# Designing a minibinder for a DUF6673 domain-containing protein

The target, a DUF6673 domain-containing protein: MELIINDVKLEGDLMDADFMEKFEQSMIKMRDTAQAKKRENFPTAAANYRAQCEVVNVCFDEIFGSGTADRLFHGKMNVMEHLKAIEKVSEWAASERKTLNDFTNRYTQRQQAATRQMQTAQFVSQQHGHGKGKRH

The starting binder, 89 residues long: MSSNSLFDLEEFKKLFSLKELKELKKENKKKIKELKKDPEGNKDKIEMAEYQQGMIKKTIKALESDNPGYYWEAAVYLIFLYVMMLLFP

Computed backbone of the complex, before any changes:
Amino acid sequence: MELIINDVKLEGDLMDADFMEKFEQSMIKMRDTAQAKKRENFPTAAANYRAQCEVVNVCFDEIFGSGTADRLFHGKMNVMEHLKAIEKVSEWAASERKTLNDFTNRYTQRQQAATRQMQTAQFVSQQHGHGKGKRH
Amino acid sequence: MSSNSLFDLEEFKKLFSLKELKELKKENKKKIKELKKDPEGNKDKIEMAEYQQGMIKKTIKALESDNPGYYWEAAVYLIFLYVMMLLFP
Repeated sequence: MELIINDVKLEGDLMDADFMEKFEQSMIKMRDTAQAKKRENFPTAAANYRAQCEVVNVCFDEIFGSGTADRLFHGKMNVMEHLKAIEKVSEWAASERKTLNDFTNRYTQRQQAATRQMQTAQFVSQQHGHGKGKRH
Repeated sequence: MSSNSLFDLEEFKKLFSLKELKELKKENKKKIKELKKDPEGNKDKIEMAEYQQGMIKKTIKALESDNPGYYWEAAVYLIFLYVMMLLFP
């Protein structure tokens, strides 16, 4: 699934261990930063909005590379635009995980069928041989 | 750090339980209904509350699923719902 936000194509591979690590670490950092900022006193609502948008901007830049937030938002500190962008990342991540899970399930089914086929062939061979378990 | 560094969905469920999310959904629906009594005066608040409603619904769906692919979506949605509560308590 392609990840397109505000007409910007973002590149990422959640099947890649290094990208996956960046993604996980950045999401955890965003959670921890938001918890810390909840404890801060902000003099105005606008200061609070800027602080939350900055947390999201850092997250995008860490995951998708320096300058990503500038490309997405052009320096605008709109809370709704930032939240909608993160929702698209979440939908993309779910789609990628579903693809992996579907592939893994098919692979497991193929391995189980191949194992049964091998066990049947071994049973037939043992049955035609001596009828005793000589194999170890 | 005691964190296992993965999206530990059980840790994120402490931010909003499924029961709390369902109550939040009901409360937010009431908020939207009140805001719509003055739709032009509350345009921005309605847009935010309706977006929050969609996020709450998606998070509930993800938490109720047994599909492992939704663990990541649920964790991300829980993080963002927590951030949204900071912005619009």

The site is mostly helical. Hydrophobic target residues, including Phe23, Met27, Met30, Met80 and Leu83, lie among charged ones such as Glu24, Arg31, Glu87, Glu91 and Arg97. The binder meets them with its N-terminal loop and its third and fourth helices.

All structures and binding effects here are computed, not measured in a laboratory. Each step mutates the parent, the best binder so far, and mutations carry forward only where stated.

## The N-terminal loop and third helix

Step 1. What do Phe7Val and Glu11Tyr do? In the loop, Phe7 rests against target Phe23, Glu24 and Met27, while Glu11 in the first helix has no steady partner.

Prediction: The pair is expected to hurt, and the variant cannot be placed reliably. Valine may be too small to replace the ring, though either mutation could be responsible.

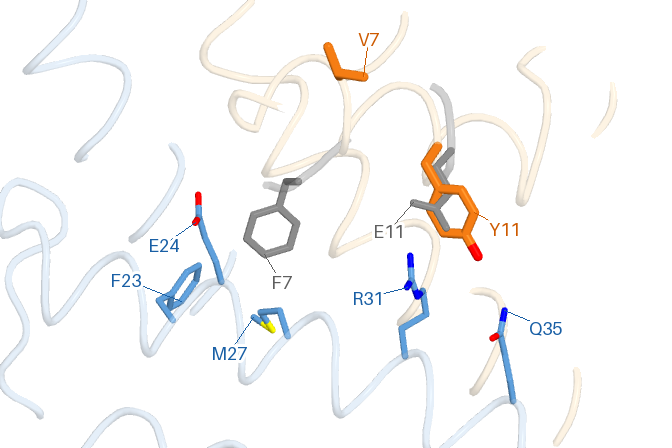
Phe7Val and Glu11Tyr overlaid on the parent's pose, with old side chains gray, new ones orange, and target Phe23, Glu24, Met27, Arg31 and Gln35 blue. Only one of the repeated predictions is pictured each time, with dashes for its possible hydrogen bonds; a bond that most other predictions lack is treated as absent in the text.

Step 2. How do Met48Val and Lys58Ile fare in the third helix? Met48 touches target Val79, Met80 and Leu83, and Lys58 forms salt bridges with target Glu87 and Glu91.

Prediction: Predicted binding is weaker, with no dependable pose. Isoleucine cannot pair with the glutamates, which is one plausible cost.

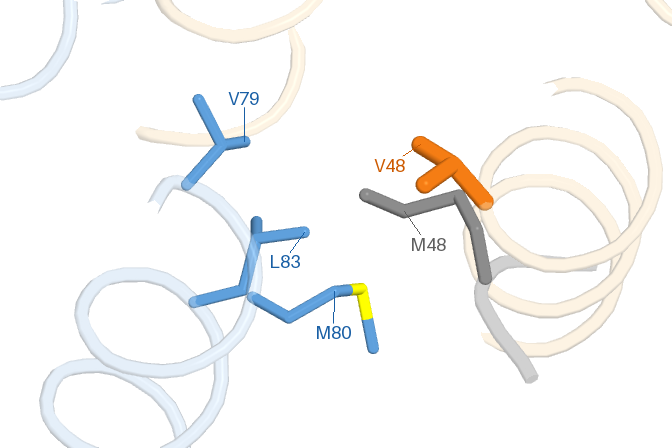
Met48Val beside target Val79, Met80 and Leu83.

## The fourth helix and its neighbors

Step 3. What follows from Tyr82Trp and Leu86Asp? Late in the fourth helix, Tyr82 meets target Gln35, and Leu86 meets target Ala34 and Lys38.

Prediction: The variant is predicted to bind worse, and its placement is uncertain. Aspartate may substitute poorly for leucine's nonpolar surface, or tryptophan may crowd its neighbors.

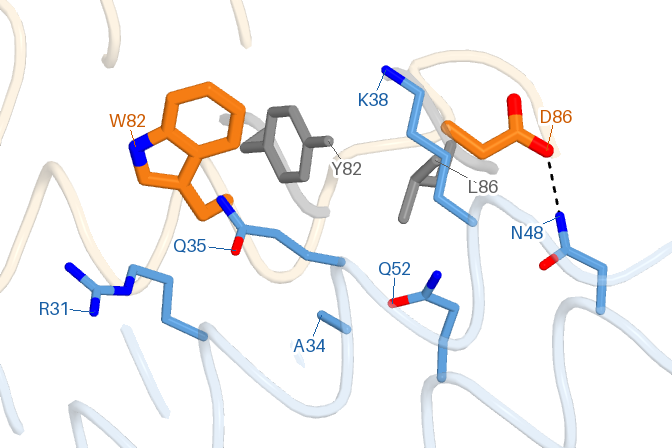
Tyr82Trp and Leu86Asp near target Ala34, Gln35 and Lys38.

Step 4. What about Phe80Ser, which removes a mid-helix ring lying against target Met30 and Ile86?

Prediction: The modelled interaction gets stronger, and this becomes the parent. Ser80 hydrogen-bonds to target Ser90, and the binder shifts, bringing its Phe12, Trp72 and Tyr77 against target Ile28, Leu14 and Ala94, respectively. A small polar side chain probably lets the helix settle more favorably.

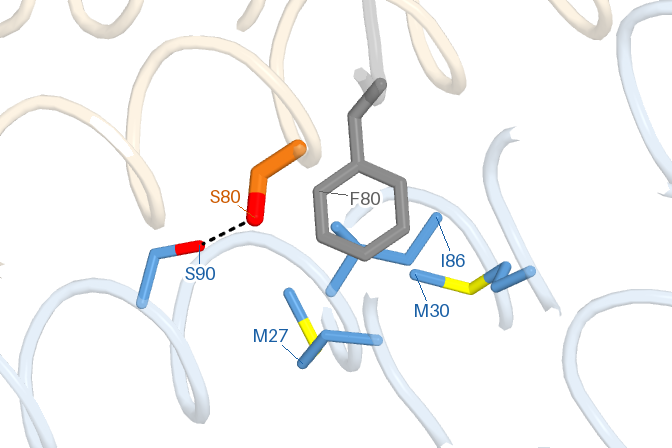
Phe80Ser among target Met27, Met30, Ile86 and Ser90.

Step 5. How does the binder respond to Asn4Phe and Tyr77Leu? Asn4 makes no lasting contact, while Tyr77 leans on target Ser90 and Ala94.

Prediction: These mutations are expected to hurt. No clear pose emerges, so the idea that leucine lacks tyrosine's reach remains a guess.

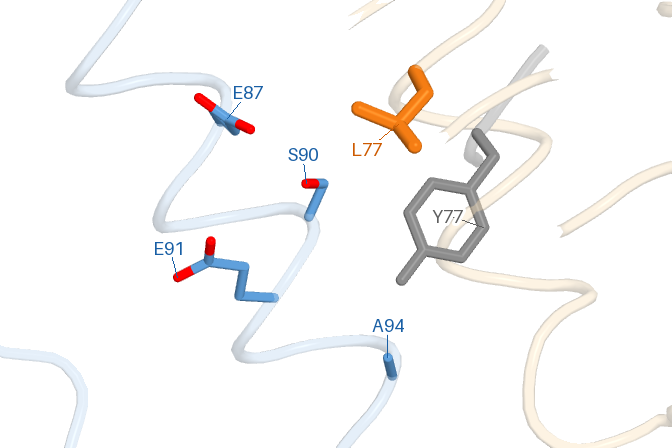
Tyr77Leu near target Ser90 and Ala94.

Step 6. What happens with Tyr51Ile and Phe88Gln? Tyr51 in the third helix covers target Met80, Leu83, Lys84 and Glu87, and Phe88 in the tail touches target Val79 and Leu83.

Prediction: Predicted binding is stronger, and both mutations carry forward. Ile51 keeps tyrosine's partners except Met80, Gln88 has no steady contact, and binder Glu11 gains a salt bridge to target Arg31. Compact isoleucine may fit better, but its effect is not isolated.

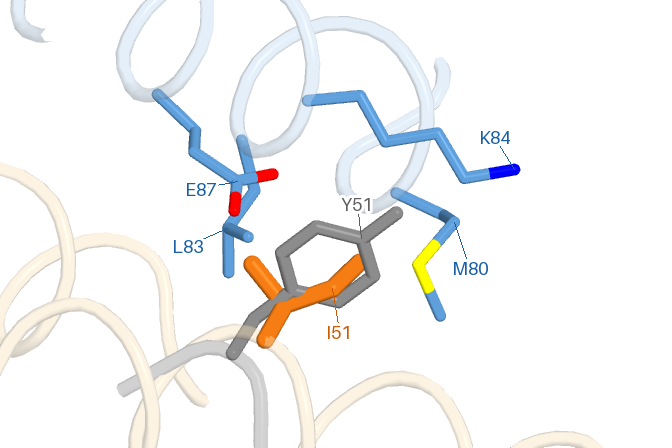
Tyr51Ile facing target Met80, Leu83, Lys84 and Glu87.

## Around target Glu24, Arg31 and Arg97

Step 7. What does Phe7Asp do where the ring now touches target Glu24, Met27 and Ile28?

Prediction: The modelled interaction gets much weaker, with no reliable pose. Aspartate likely sacrifices hydrophobic contact while bringing a negative charge near target Glu24.

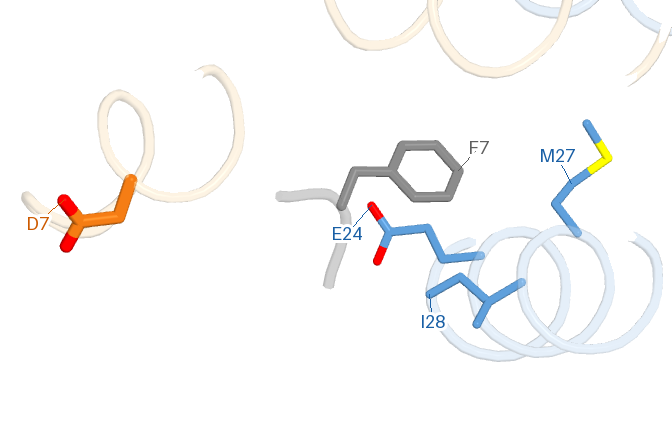
Phe7Asp overlaid on the parent's pose beside target Glu24, Met27 and Ile28.

Step 8. What is the effect of Leu6Glu and Trp72Glu? Leu6 touches target Glu24 and Gln25, and Trp72 in the fourth helix nestles among target Leu14, Met20, Phe23, Ala93 and Arg97. Both hydrogen-bond to Glu24, Leu6 through its backbone.

Prediction: This variant is predicted to bind far worse. Glu6 only grazes target Ile28. Glu72 still meets target Met20 and Phe23 and forms a salt bridge with Arg97, apparently too little to offset the lost nonpolar surface.

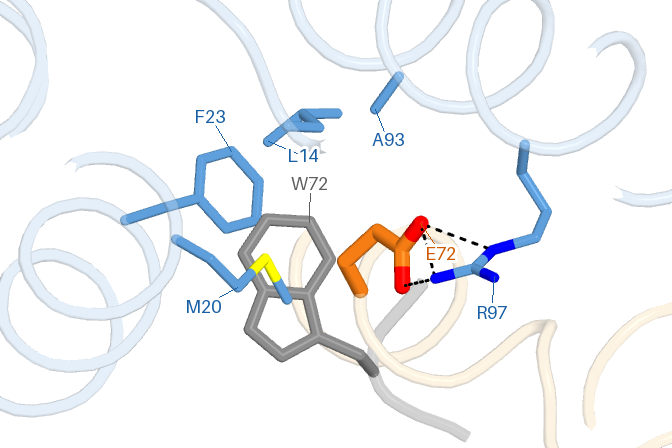
Trp72Glu near target Leu14, Met20, Phe23 and Arg97, with the parent overlaid on the new pose.

Step 9. Does Leu15Ser matter, given that this first-helix leucine lies against target Arg31?

Prediction: It is expected to hurt. Ser15 loses the contact, and binder Glu11 loses its salt bridge, suggesting that leucine helps position the arginine.

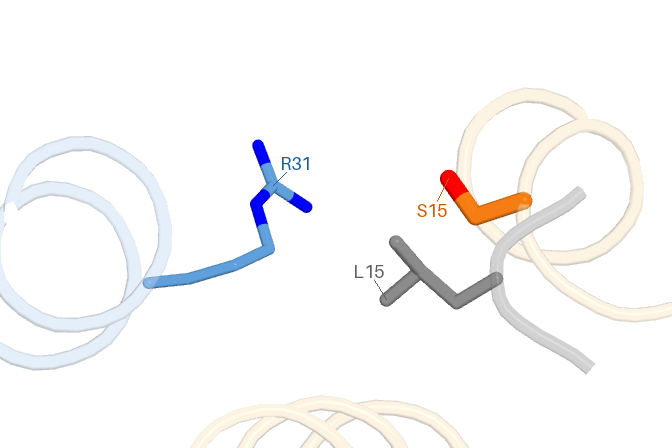
Leu15Ser beside target Arg31.

Step 10. What comes of Glu73Asp? In the fourth helix, Glu73 touches target Ala94 and Arg97 and hydrogen-bonds to Asn101.

Prediction: Predicted binding is about the same, and the parent stays. The shorter acid still reaches target Ala94 and Asn101, which may explain the tolerance.

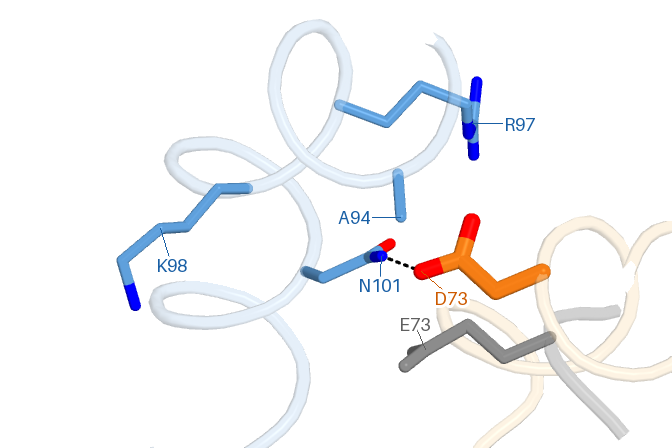
Glu73Asp near target Ala94, Arg97 and Asn101.

## Along target Met80 to Ser90

Step 11. How does Ser80Asp fare in place of the serine that hydrogen-bonds to target Ser90?

Prediction: It is expected to hurt greatly, and the pose is unresolved. Since both phenylalanine and serine give a defined complex, burying a charge is a likelier problem than size.

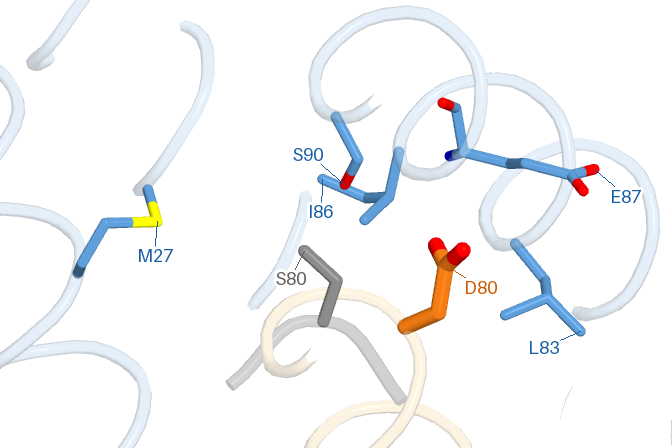
Ser80Asp among target Met27, Ile86, Glu87 and Ser90.

Step 12. What do Met48Val and Gln88Phe do together? Met48 touches target Met80 and Leu83, while Gln88 has no regular partner.

Prediction: The modelled interaction gets much stronger, making this the parent. Val48 keeps methionine's contacts, and Phe88 also reaches target Met80. Added hydrophobic cover may help, though neither mutation can take sole credit. Valine's presence here points to Lys58Ile as the likelier liability in step 2.

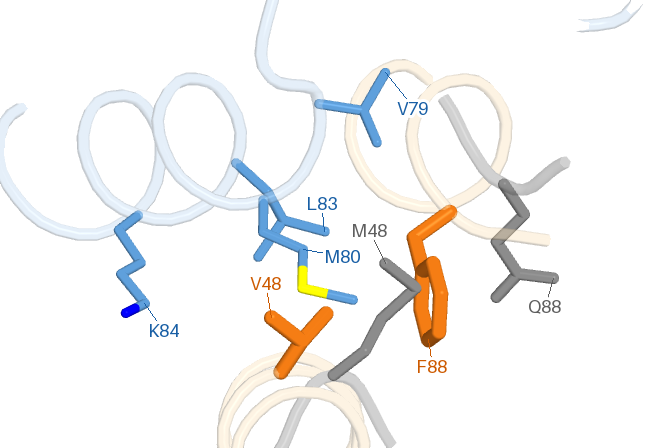
Met48Val and Gln88Phe around target Met80 and Leu83.

## Both ends of the fourth helix

Step 13. What follows from Tyr70Asp and Trp72Asp? Tyr70 brushes target Asn101, while Trp72 sits among target Leu14, Met20, Phe23, Ala93 and Arg97 and hydrogen-bonds to Glu24.

Prediction: Predicted binding is far weaker, and the pose moves. Asp70 forms a salt bridge with target Lys98, and Asp72 meets target Arg97 and Asn101. As in step 8, new polar contacts seem a poor exchange for tryptophan's broad ring.

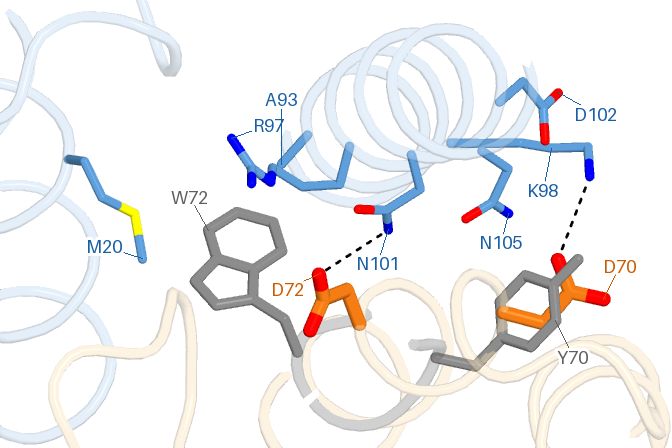
Trp72Asp and Tyr70Asp near target Met20, Arg97, Lys98 and Asn101.

Step 14. What about Leu87Arg, where leucine is surrounded by target Gln52, Cys53, Val79, His82 and Leu83?

Prediction: The variant is predicted to bind much worse. Arg87 leaves the pocket and only skims target Asn48, probably because a long, charged side chain cannot be housed inside.

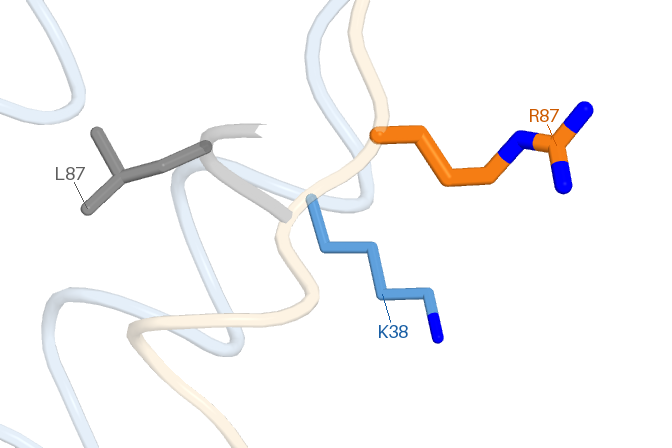
Leu87Arg near target Lys38, with the parent overlaid on the new pose.

Step 15. What does Glu73Ile change? The glutamate still touches target Ala94 and Arg97 and hydrogen-bonds to Asn101.

Prediction: The modelled interaction is essentially unchanged, so Glu73 remains. Isoleucine loses the hydrogen bond but lies against target Ala94, Arg97 and Lys98. Neither the charge nor that bond appears essential.

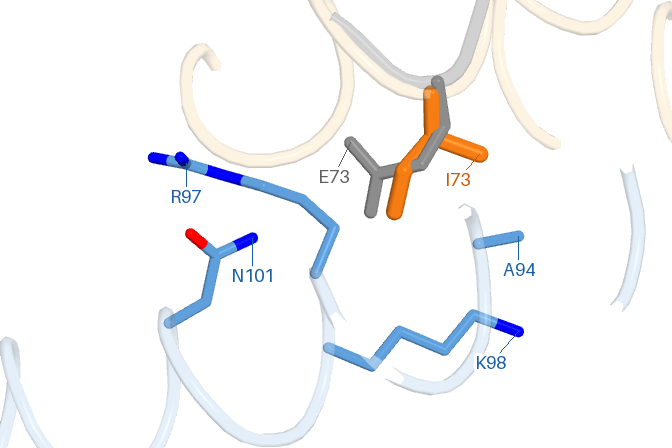
Glu73Ile beside target Ala94, Arg97, Lys98 and Asn101.

## The charged rim and the pocket near target Gln52

Step 16. How do Asn4Thr and Lys58His fare? Asn4 lightly touches target Glu24, Gln25 and Ile28, and Lys58 forms a salt bridge with target Glu91.

Prediction: They are expected to hurt badly. Thr4 has no steady contact, and His58 hardly reaches the glutamate. Histidine is shorter and mostly neutral, so the lost salt bridge is a plausible cause, echoing step 2.

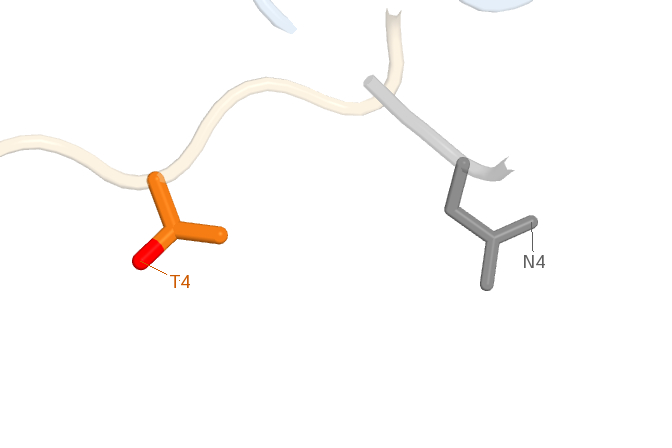
Asn4Thr with the parent overlaid on the new pose and no target residue close enough to draw.

Step 17. What happens with Leu81Ser and Leu87Phe? Leu81 has no consistent target contact, while Leu87 occupies the pocket of target Gln52, Cys53, Val79, His82 and Leu83.

Prediction: Predicted binding is much weaker. Phe87 lies against target Gln52, Val55 and Val56 instead, suggesting that shape matters as well as hydrophobicity. Ser81 stays off the target but might destabilize the binder's own helix.

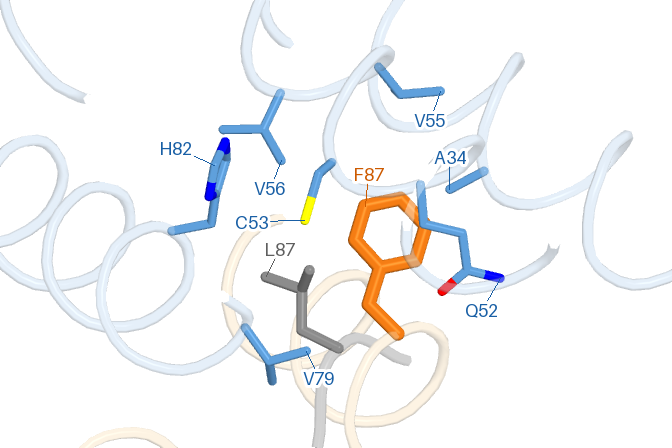
Leu87Phe among target Gln52, Cys53, Val55, Val56, Val79 and His82.

Step 18. What is the effect of Glu11Trp and Tyr70Asn? Glu11 forms the salt bridge to target Arg31, and Tyr70 just reaches target Asn101.

Prediction: The modelled interaction gets far weaker. Trp11 rests on the arginine without balancing its charge, and Asn70 finds no steady partner. Losing the charge pair may be the cost, although Tyr70Asn could contribute.

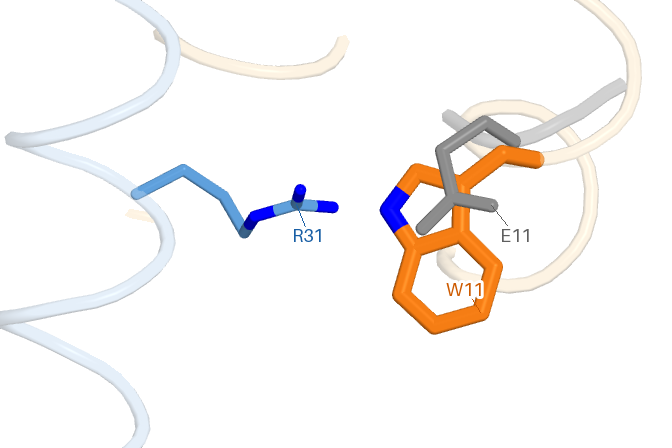
Glu11Trp beside target Arg31.

Step 19. What do Leu15Val and Val83Ala do? Leu15 touches target Arg31, and Val83 in the fourth helix touches target Met30.

Prediction: This variant is predicted to bind far worse. Val15 loses the arginine, as serine does in step 9, while Ala83 still meets the methionine. Shortening both side chains probably loosens the fit.

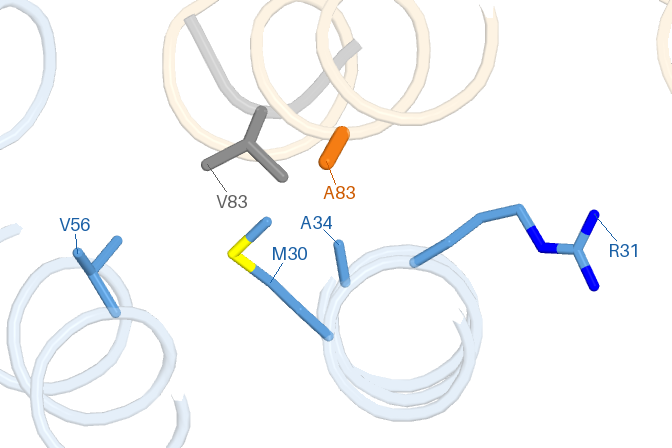
Val83Ala near target Met30, Arg31, Ala34 and Val56.

## The whole interface

The best design comes from step 12 and is predicted to bind far better than the start, with a confidently modelled interface. It carries Met48Val, Tyr51Ile and Phe80Ser, with position 88 back to phenylalanine.

Its sequence: MSSNSLFDLEEFKKLFSLKELKELKKENKKKIKELKKDPEGNKDKIEVAEIQQGMIKKTIKALESDNPGYYWEAAVYLISLYVMMLLFP

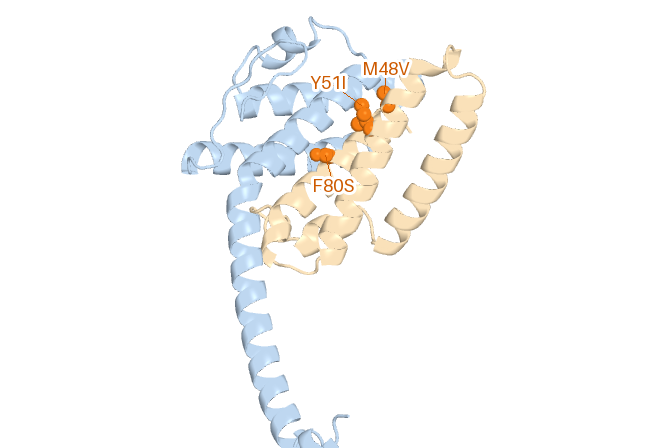
The final complex, with the target pale blue, the binder pale orange and side chains that differ from the start as orange spheres.

The predictions favor a hydrophobic anchor at each end of the binder's fourth helix: Trp72 against target Leu14, Met20 and Phe23, and Leu87 in the pocket by target Cys53 and Val79. Between them, position 80 does best with small, neutral serine facing target Ser90. Binder Val48, Ile51 and Phe88 cover the patch around target Met80 and Leu83, although their individual contributions are unresolved.

At the rim, the predictions favor keeping binder Phe7 and Leu15. Paired mutations also suggest keeping the salt bridges from binder Glu11 to target Arg31 and from binder Lys58 to target Glu91. Binder position 73 is permissive, accepting glutamate, aspartate or isoleucine. The changes to avoid in the binder are acids at positions 7, 72 and 80, arginine and possibly phenylalanine at 87, and shorter side chains at 15.